A phenylalanine on a strand of ecotin from Strigomonadinae sits amid the site studied here, with nonpolar neighbors around it and acidic side chains nearby. The binder is a 63-residue miniprotein. Every structure and outcome below is a prediction, with no input from binding experiments.

Target sequence: MAYCTVDIDYAEPVEGNKRIIFALDPFDPSFEAAHCRLQLIPGRMVELARADASSAPTLGGTVEEMLLESGPTCYFVDLAEELVMTRIALHAAADEEKVRHFVPLADAPVFRYNSRFPVVVYLPEDAELRYSVWTSGGEMTAQEE

Starting binder: RIRNLKARGYQQFPLPDGSIYLIAQNVKASEEEAEEVIRELENEGYRVEMTRSKAGRIMLRVR

In silico complex, binder last:
């Protein structure tokens, strides 16, 4: 694996942020471009009543991809502090068992997959970054009547 | 060459035309701080354009 880097000196995270850098598994470049996608899923581990966790709460915020030509990519994550949940879930009994639950960014975004560069993510210090790799099985022709 | 801007919370991206793109790590970065950075750079002889990303993140192009 060889990173193709522009001479970029990645900034240290500012107070309140952290930086995560990781490599993607390489596939054939044409396969990556055509069939692979990277989903970035920032979020927070939150203690919630089980009923609240089951409602699948989310966080507001954004992930912005900053591309510099065909060079390295940086991702900047902003997460709201407040959860988005139903009002019914907020009425869970105070003595109900609490669970640790990962509350993800709503509609976590999907980006192009390029293993030639590291994935560099700046995010809140209290956040956790998860990610998924999506691959397609190929094209199929829809069945006509 | 732009020194110490990383300590002010900007990520630098050099561009092929010799300009530099500065991107604020926080979407809530102070506009007042950005204006101070712009004044310092202009005093050093650079031209600076400020824009914002879709989420409102301050971005500076320094030429």
């Amino acid at each position: 694996m060889a990173y193709c880097t522009v001479d970029i000196d990645y900034a240290e995270p500012v107070e309140g942020n952290k930086r995560i850098i990781f490599a993607l598994d390489p596939f054939d470049p044409s396969f990556e471009a055509a069939h692979c996608r990277l989903q970035l899923i920032p979020g927070r581990m939150v203690e919630l009543a089980r009923a609240d966790a089951s409602s699948a709460p989310t966080l507001g915020g954004t992930v912005e991809e900053m591309l510099l030509e065909s060079g390295p990519t940086c991702y900047f994550v902003d997460l709201a502090e407040e959860l988005v949940m139903t009002r019914i879930a907020l009425h869970a009994a105070a003595d109900e068992e609490k669970v640790r639950h990962f509350v993800p960014l709503a509609d976590a975004p999907v980006f192009r997959y390029n293993s030639r560069f590291p994935v560099v993510v700046y995010l809140p210090e209290d956040a956790e970054l998860r990610y998924s790799v999506w691959t397609s099985g190929g094209e199929m022709t829809a069945q006509e009547e | 060459r732009i020194r110490n801007l990383k300590a002010r919370g900007y990520q630098q991206f050099p561009l092929p035309d010799g300009s530099i793109y500065l991107i604020a790590q926080n979407v809530k970065a102070s506009e007042e701080e950005a204006e101070e950075v712009i004044r310092e750079l202009e005093n050093e002889g650079y031209r600076v354009e400020m824009t914002r990303s879709k989420a409102g993140r301050i971005m500076l192009r320094v030429r």

In the starting model, binder Gln11, Ile23 and Arg57 all rest against target Phe76. Arg57 also forms salt bridges with target Glu64 and Asp78, while binder Phe13 lies against target Ile8, Leu68 and Cys74. Edits always refer to the binder, and each candidate is built on, and compared with, the best design so far.

## Candidate 1

With Ile23Met, Asn26Tyr and Arg57Glu, predicted affinity decreases sharply. No reliable binding mode emerges, so new contacts cannot be read. Glu57 would put a negative charge beside target Glu64 and Asp78, a plausible cause. However, the edits also replace Ile23, which touches target Met66 and Phe76, and Asn26, which hydrogen-bonds to target Asn17.

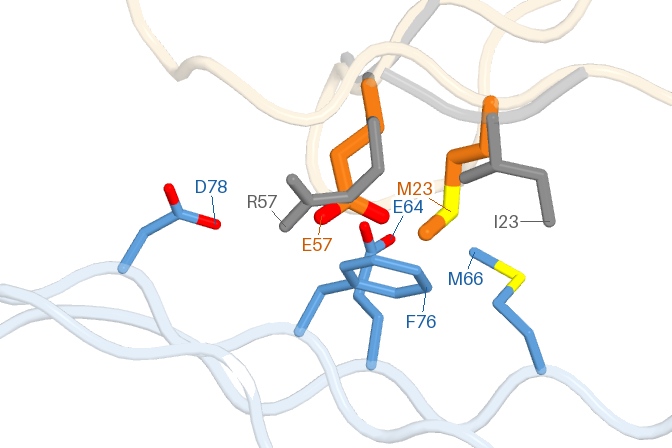
Arg57Glu and Ile23Met are overlaid on the earlier pose near Glu64, Met66, Phe76 and Asp78, with old side chains gray, new ones orange and target residues blue. In every panel, a dashed line is a polar contact in that particular model; a bond that most other predictions lack is treated as absent in the text.

## Candidate 2

Ala24Trp with Arg57Ile comes out far behind in the prediction, and the binder's placement is uncertain. Isoleucine cannot supply arginine's salt bridges. Ala24, on the second strand, only grazes target Phe76, and a bulky tryptophan may not fit there.

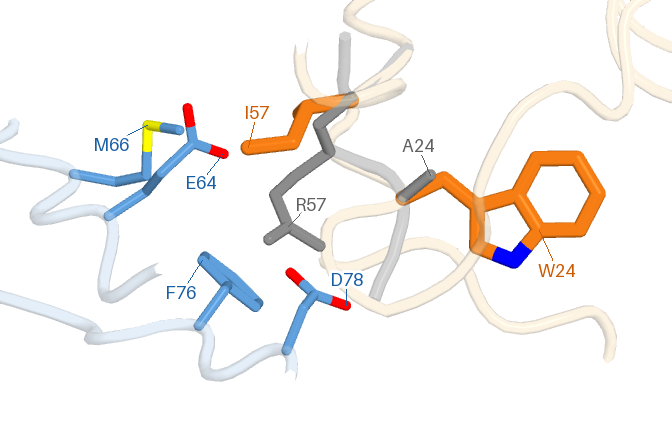
Arg57Ile and Ala24Trp are overlaid on the earlier pose near target Glu64, Met66, Phe76 and Asp78.

## Candidate 3

Ile23Leu plus Arg57Asn ranks much worse, again without a dependable pose. Leucine keeps a nonpolar side chain for target Met66 and Phe76, though differently branched. Short, neutral asparagine seems the greater disruption, since it cannot offset the target's acids.

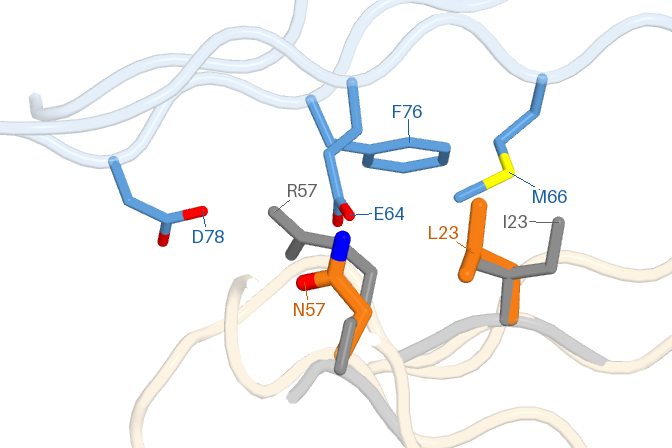
Arg57Asn and Ile23Leu are overlaid on the earlier pose near target Glu64, Met66, Phe76 and Asp78.

## Candidate 4

Gln11Glu, Val27Ile and Arg57Asn are computed to be strongly unfavorable, leaving the complex ill-defined. Besides removing Arg57, they alter Val27 beside target Asp78 and put a charge where Gln11 touches target Phe76 and hydrogen-bonds to target Ala11 and Tyr122. Their separate effects are unknown.

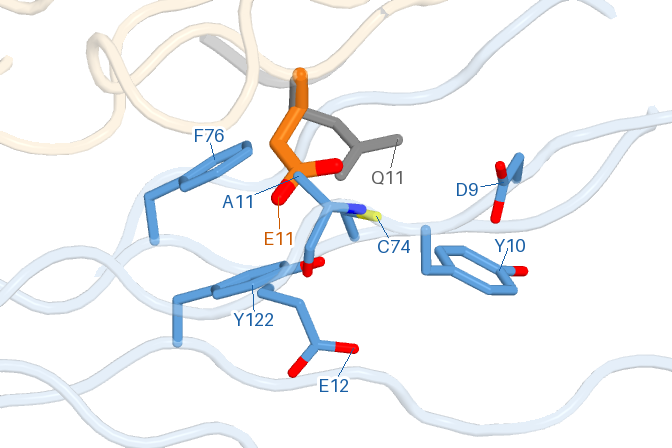
Gln11Glu is overlaid on the earlier pose near target Ala11, Phe76 and Tyr122.

## Candidate 5

Ala7Arg and Val27Leu are predicted to boost binding, and both are carried forward. Leu27 keeps valine's contact and backbone hydrogen bond with target Asp78, while Arg7, on the first helix, finds no lasting partner. Elsewhere, binder Phe13 reaches target Met66 and binder Gln25 hydrogen-bonds to target Asn17, so the benefit may be indirect.

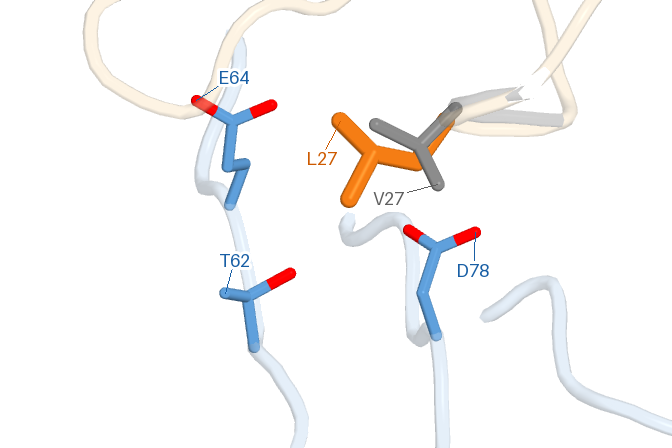
Val27Leu is shown beside target Thr62, Glu64 and Asp78.

## Candidate 6

For Pro14Glu with Leu27Tyr, predicted affinity decreases steeply, and no trustworthy pose remains. Tyrosine may be too bulky for the loop position beside target Asp78. Glutamate also replaces a rigid proline that brushes target Ile8 and Leu68, adding negative charge near an acidic surface.

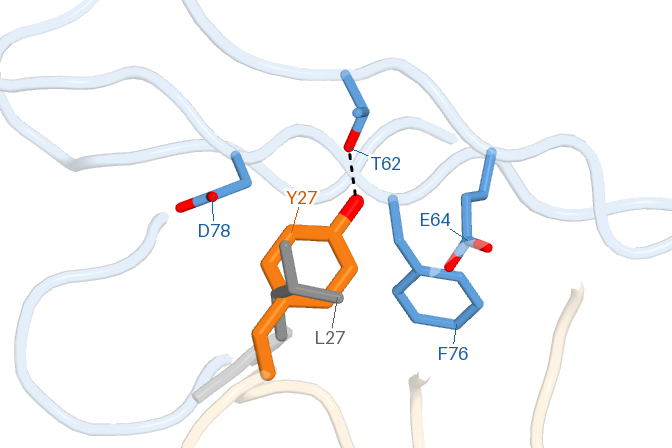
Leu27Tyr is shown with target Thr62, Glu64, Phe76 and Asp78.

## Candidate 7

Leu15Gln and Pro16Asp come out ahead in the prediction and are kept. Leu15 had no stable contact, whereas Gln15 touches target Leu68 and hydrogen-bonds to target Ser70. Asp16 trades proline's contact with target Glu69 for a backbone hydrogen bond to Ser70. These polar links plausibly anchor the loop. The binder also shifts, and its Lys6 loses a salt bridge to target Asp9.

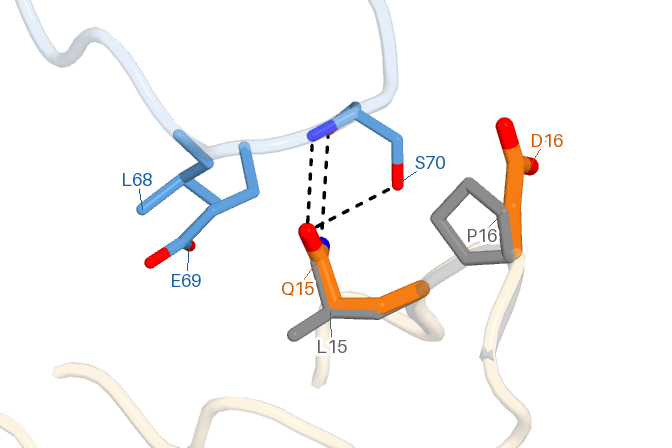
Leu15Gln and Pro16Asp are shown near target Leu68, Glu69 and Ser70, with the old binder overlaid on the new pose.

## Candidate 8

Lys6Gln with Asp16Thr ranks about level and is not kept. Position 6 moves from target Val14 to Glu12. Thr16 preserves the backbone hydrogen bond to target Ser70, suggesting that this link does not need aspartate's charge.

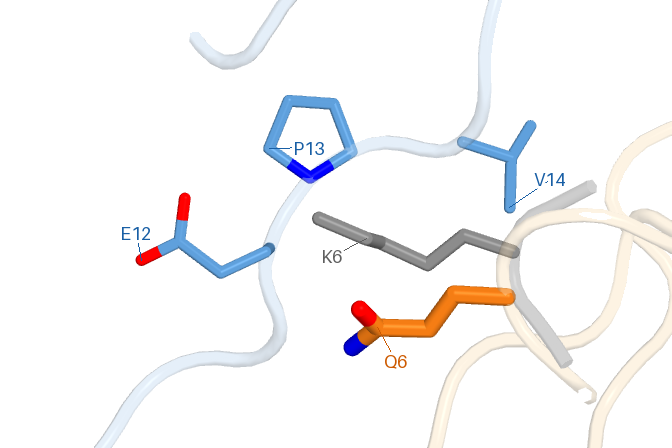
Lys6Gln is shown beside target Glu12, Pro13 and Val14.

## Candidate 9

Lys6Arg and Gln11Val leave predicted affinity essentially unchanged and are set aside. Arg6 forms a salt bridge with target Glu12. Val11 retains glutamine's contacts with target Phe76 and Tyr122 but touches Ala11 in place of Val14. The new salt bridge brings no evident net gain.

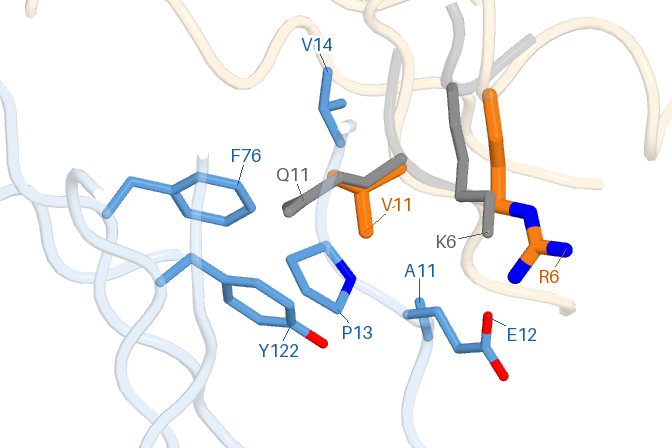
Gln11Val and Lys6Arg are shown with target Ala11, Glu12, Val14, Phe76 and Tyr122.

## Candidate 10

Lys6Met, Arg7Gln and Asn26Gln are predicted to diminish binding. Met6 leaves target Val14 for Asp9 and Ala11, Gln7 loses a faint contact with target Glu15, and Gln26 hydrogen-bonds to target Asn17. The binder shifts, and its Gln15 loses the bond to the backbone of target Ser70. Removing positive charge near the target's acidic loop may contribute.

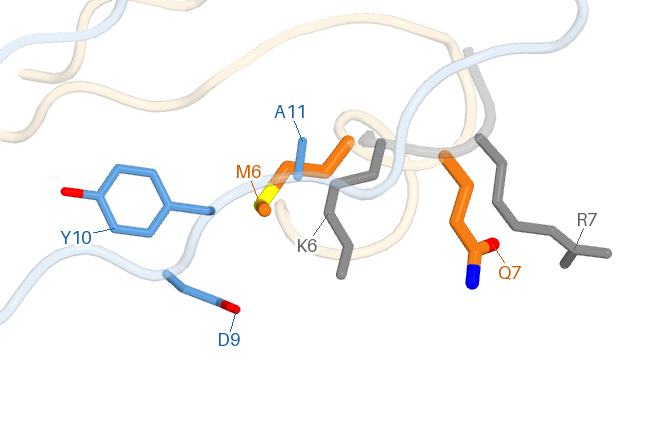
Lys6Met and Arg7Gln are shown near target Asp9, Tyr10 and Ala11, with the old binder overlaid on the new pose.

## Candidate 11

Lys6Arg, Tyr21Leu and Asn26Ser are computed to be favorable, and all are carried forward. Arg6 keeps lysine's contact with target Val14, adds Glu12 and hydrogen-bonds to the Pro13 backbone. Leu21 gives up tyrosine's hydrogen bond to target Glu69 and only skims Leu68, while Ser26 stays peripheral. Arg6 brought no net gain in candidate 9, so it cannot take sole credit.

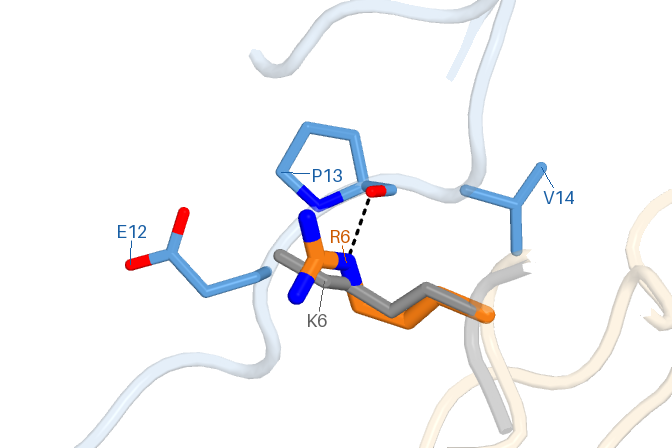
Lys6Arg is shown beside target Glu12, Pro13 and Val14.

## Candidate 12

Gln25Leu with Leu27Ser falls far behind in the prediction. Leu25 still touches target Val14 and Asn17 but cannot make glutamine's hydrogen bond to the Val77 backbone. Ser27 adds a hydrogen bond to target Asp78 yet loses leucine's packing against Thr62 and Asp78. This loop appears to prefer the original arrangement of polar and nonpolar side chains.

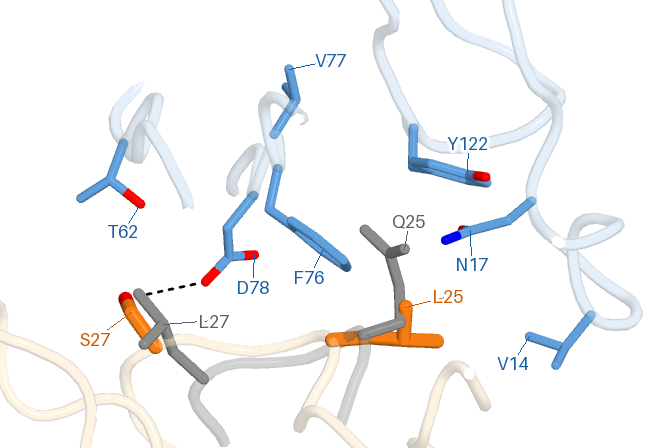
Gln25Leu and Leu27Ser are shown with target Val14, Asn17, Thr62, Val77 and Asp78.

## Candidate 13

With Gln11Val and Val37Ile, predicted affinity increases, and both are kept. Val11 meets the same target residues as glutamine, Val14, Phe76 and Tyr122, with a side chain suited to their largely nonpolar surfaces. Binder Gln25 gains a hydrogen bond to the Tyr122 backbone. Ile37, on the second helix, has no persistent target contact. Since Val11 gave no net gain in candidate 9, the source of the improvement is unresolved.

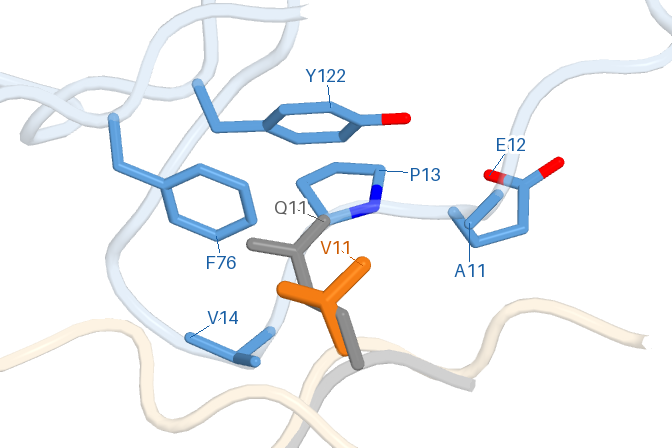
Gln11Val is shown with target Val14, Phe76 and Tyr122.

## Candidate 14

Gln15Thr and Arg57Val rank far worse, and the binding mode becomes uncertain. Valine cannot pair with target Glu64 and Asp78, and threonine may be too short to reach the backbone of target Ser70. The recurring losses whenever Arg57 is replaced point to it as the likelier cause.

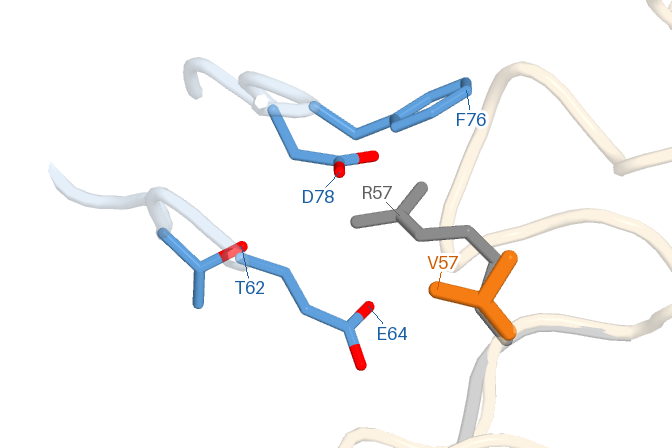
Arg57Val is overlaid on the earlier pose near target Thr62, Glu64, Phe76 and Asp78.

## Candidate 15

Ile23Ala with Leu27Lys is predicted to diminish binding greatly. Ala23 still touches target Phe76 but loses Met66, probably leaving a gap. Lys27 hydrogen-bonds to target Thr62 and keeps the backbone link to Asp78. The binder shifts, however, bringing its Asp16 near the like-charged target Glu69 and breaking the salt bridge between its Arg7 and target Glu15.

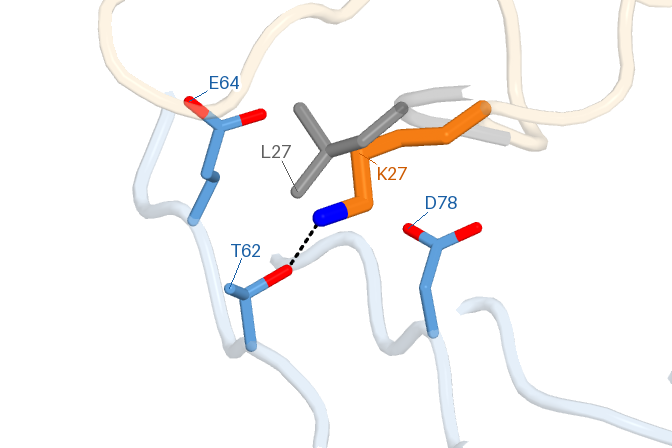
Leu27Lys is shown beside target Thr62, Glu64 and Asp78.

## Candidate 16

Arg6Met, Ile23Thr and Leu27Phe are computed to be highly unfavorable, with no credible pose. Methionine lacks arginine's hydrogen-bond donors for the target Pro13 backbone, threonine brings polarity to target Met66 and Phe76, and phenylalanine may crowd target Thr62 and Asp78. Any of these could be responsible.

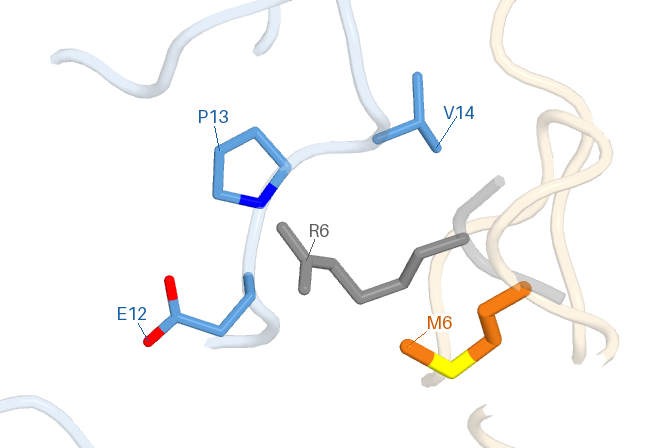
Arg6Met is overlaid on the earlier pose near target Glu12, Pro13 and Val14.

## What the predictions favor

Candidate 13 is the best design overall, ranking far better than the start with a confidently modelled interface. It carries Lys6Arg, Ala7Arg, Gln11Val, Leu15Gln, Pro16Asp, Tyr21Leu, Asn26Ser, Val27Leu and Val37Ile.

Final binder: RIRNLRRRGYVQFPQDDGSILLIAQSLKASEEEAEEIIRELENEGYRVEMTRSKAGRIMLRVR

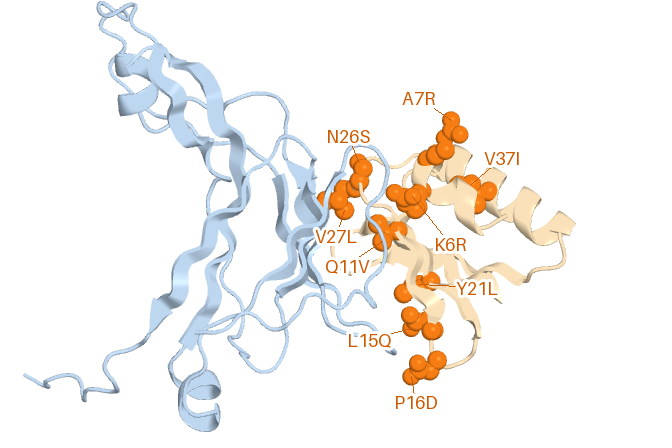
The final complex is shown with the target pale blue, the binder pale orange and side chains that differ from the start as orange spheres.

The predictions favor nonpolar cover for target Phe76 and its neighbors Met66 and Tyr122, supplied by binder Val11, Phe13 and Ile23. Around this patch they favor positive charge, above all binder Arg57 between target Glu64 and Asp78, with binder Arg6 and Arg7 facing the loop from Glu12 to Glu15. Hydrogen bonds secure the edges: binder Gln25 reaches the backbone of target Val77 and Tyr122, and binder positions 15 and 16 hold target Ser70. Leucine suits binder position 27, beside target Thr62 and Asp78.

The predictions argue against replacing binder Arg57, Ile23 or Gln25, placing methionine at position 6, or putting aromatic or polar side chains at position 27. Because every candidate combines edits, these single-position preferences remain inferences.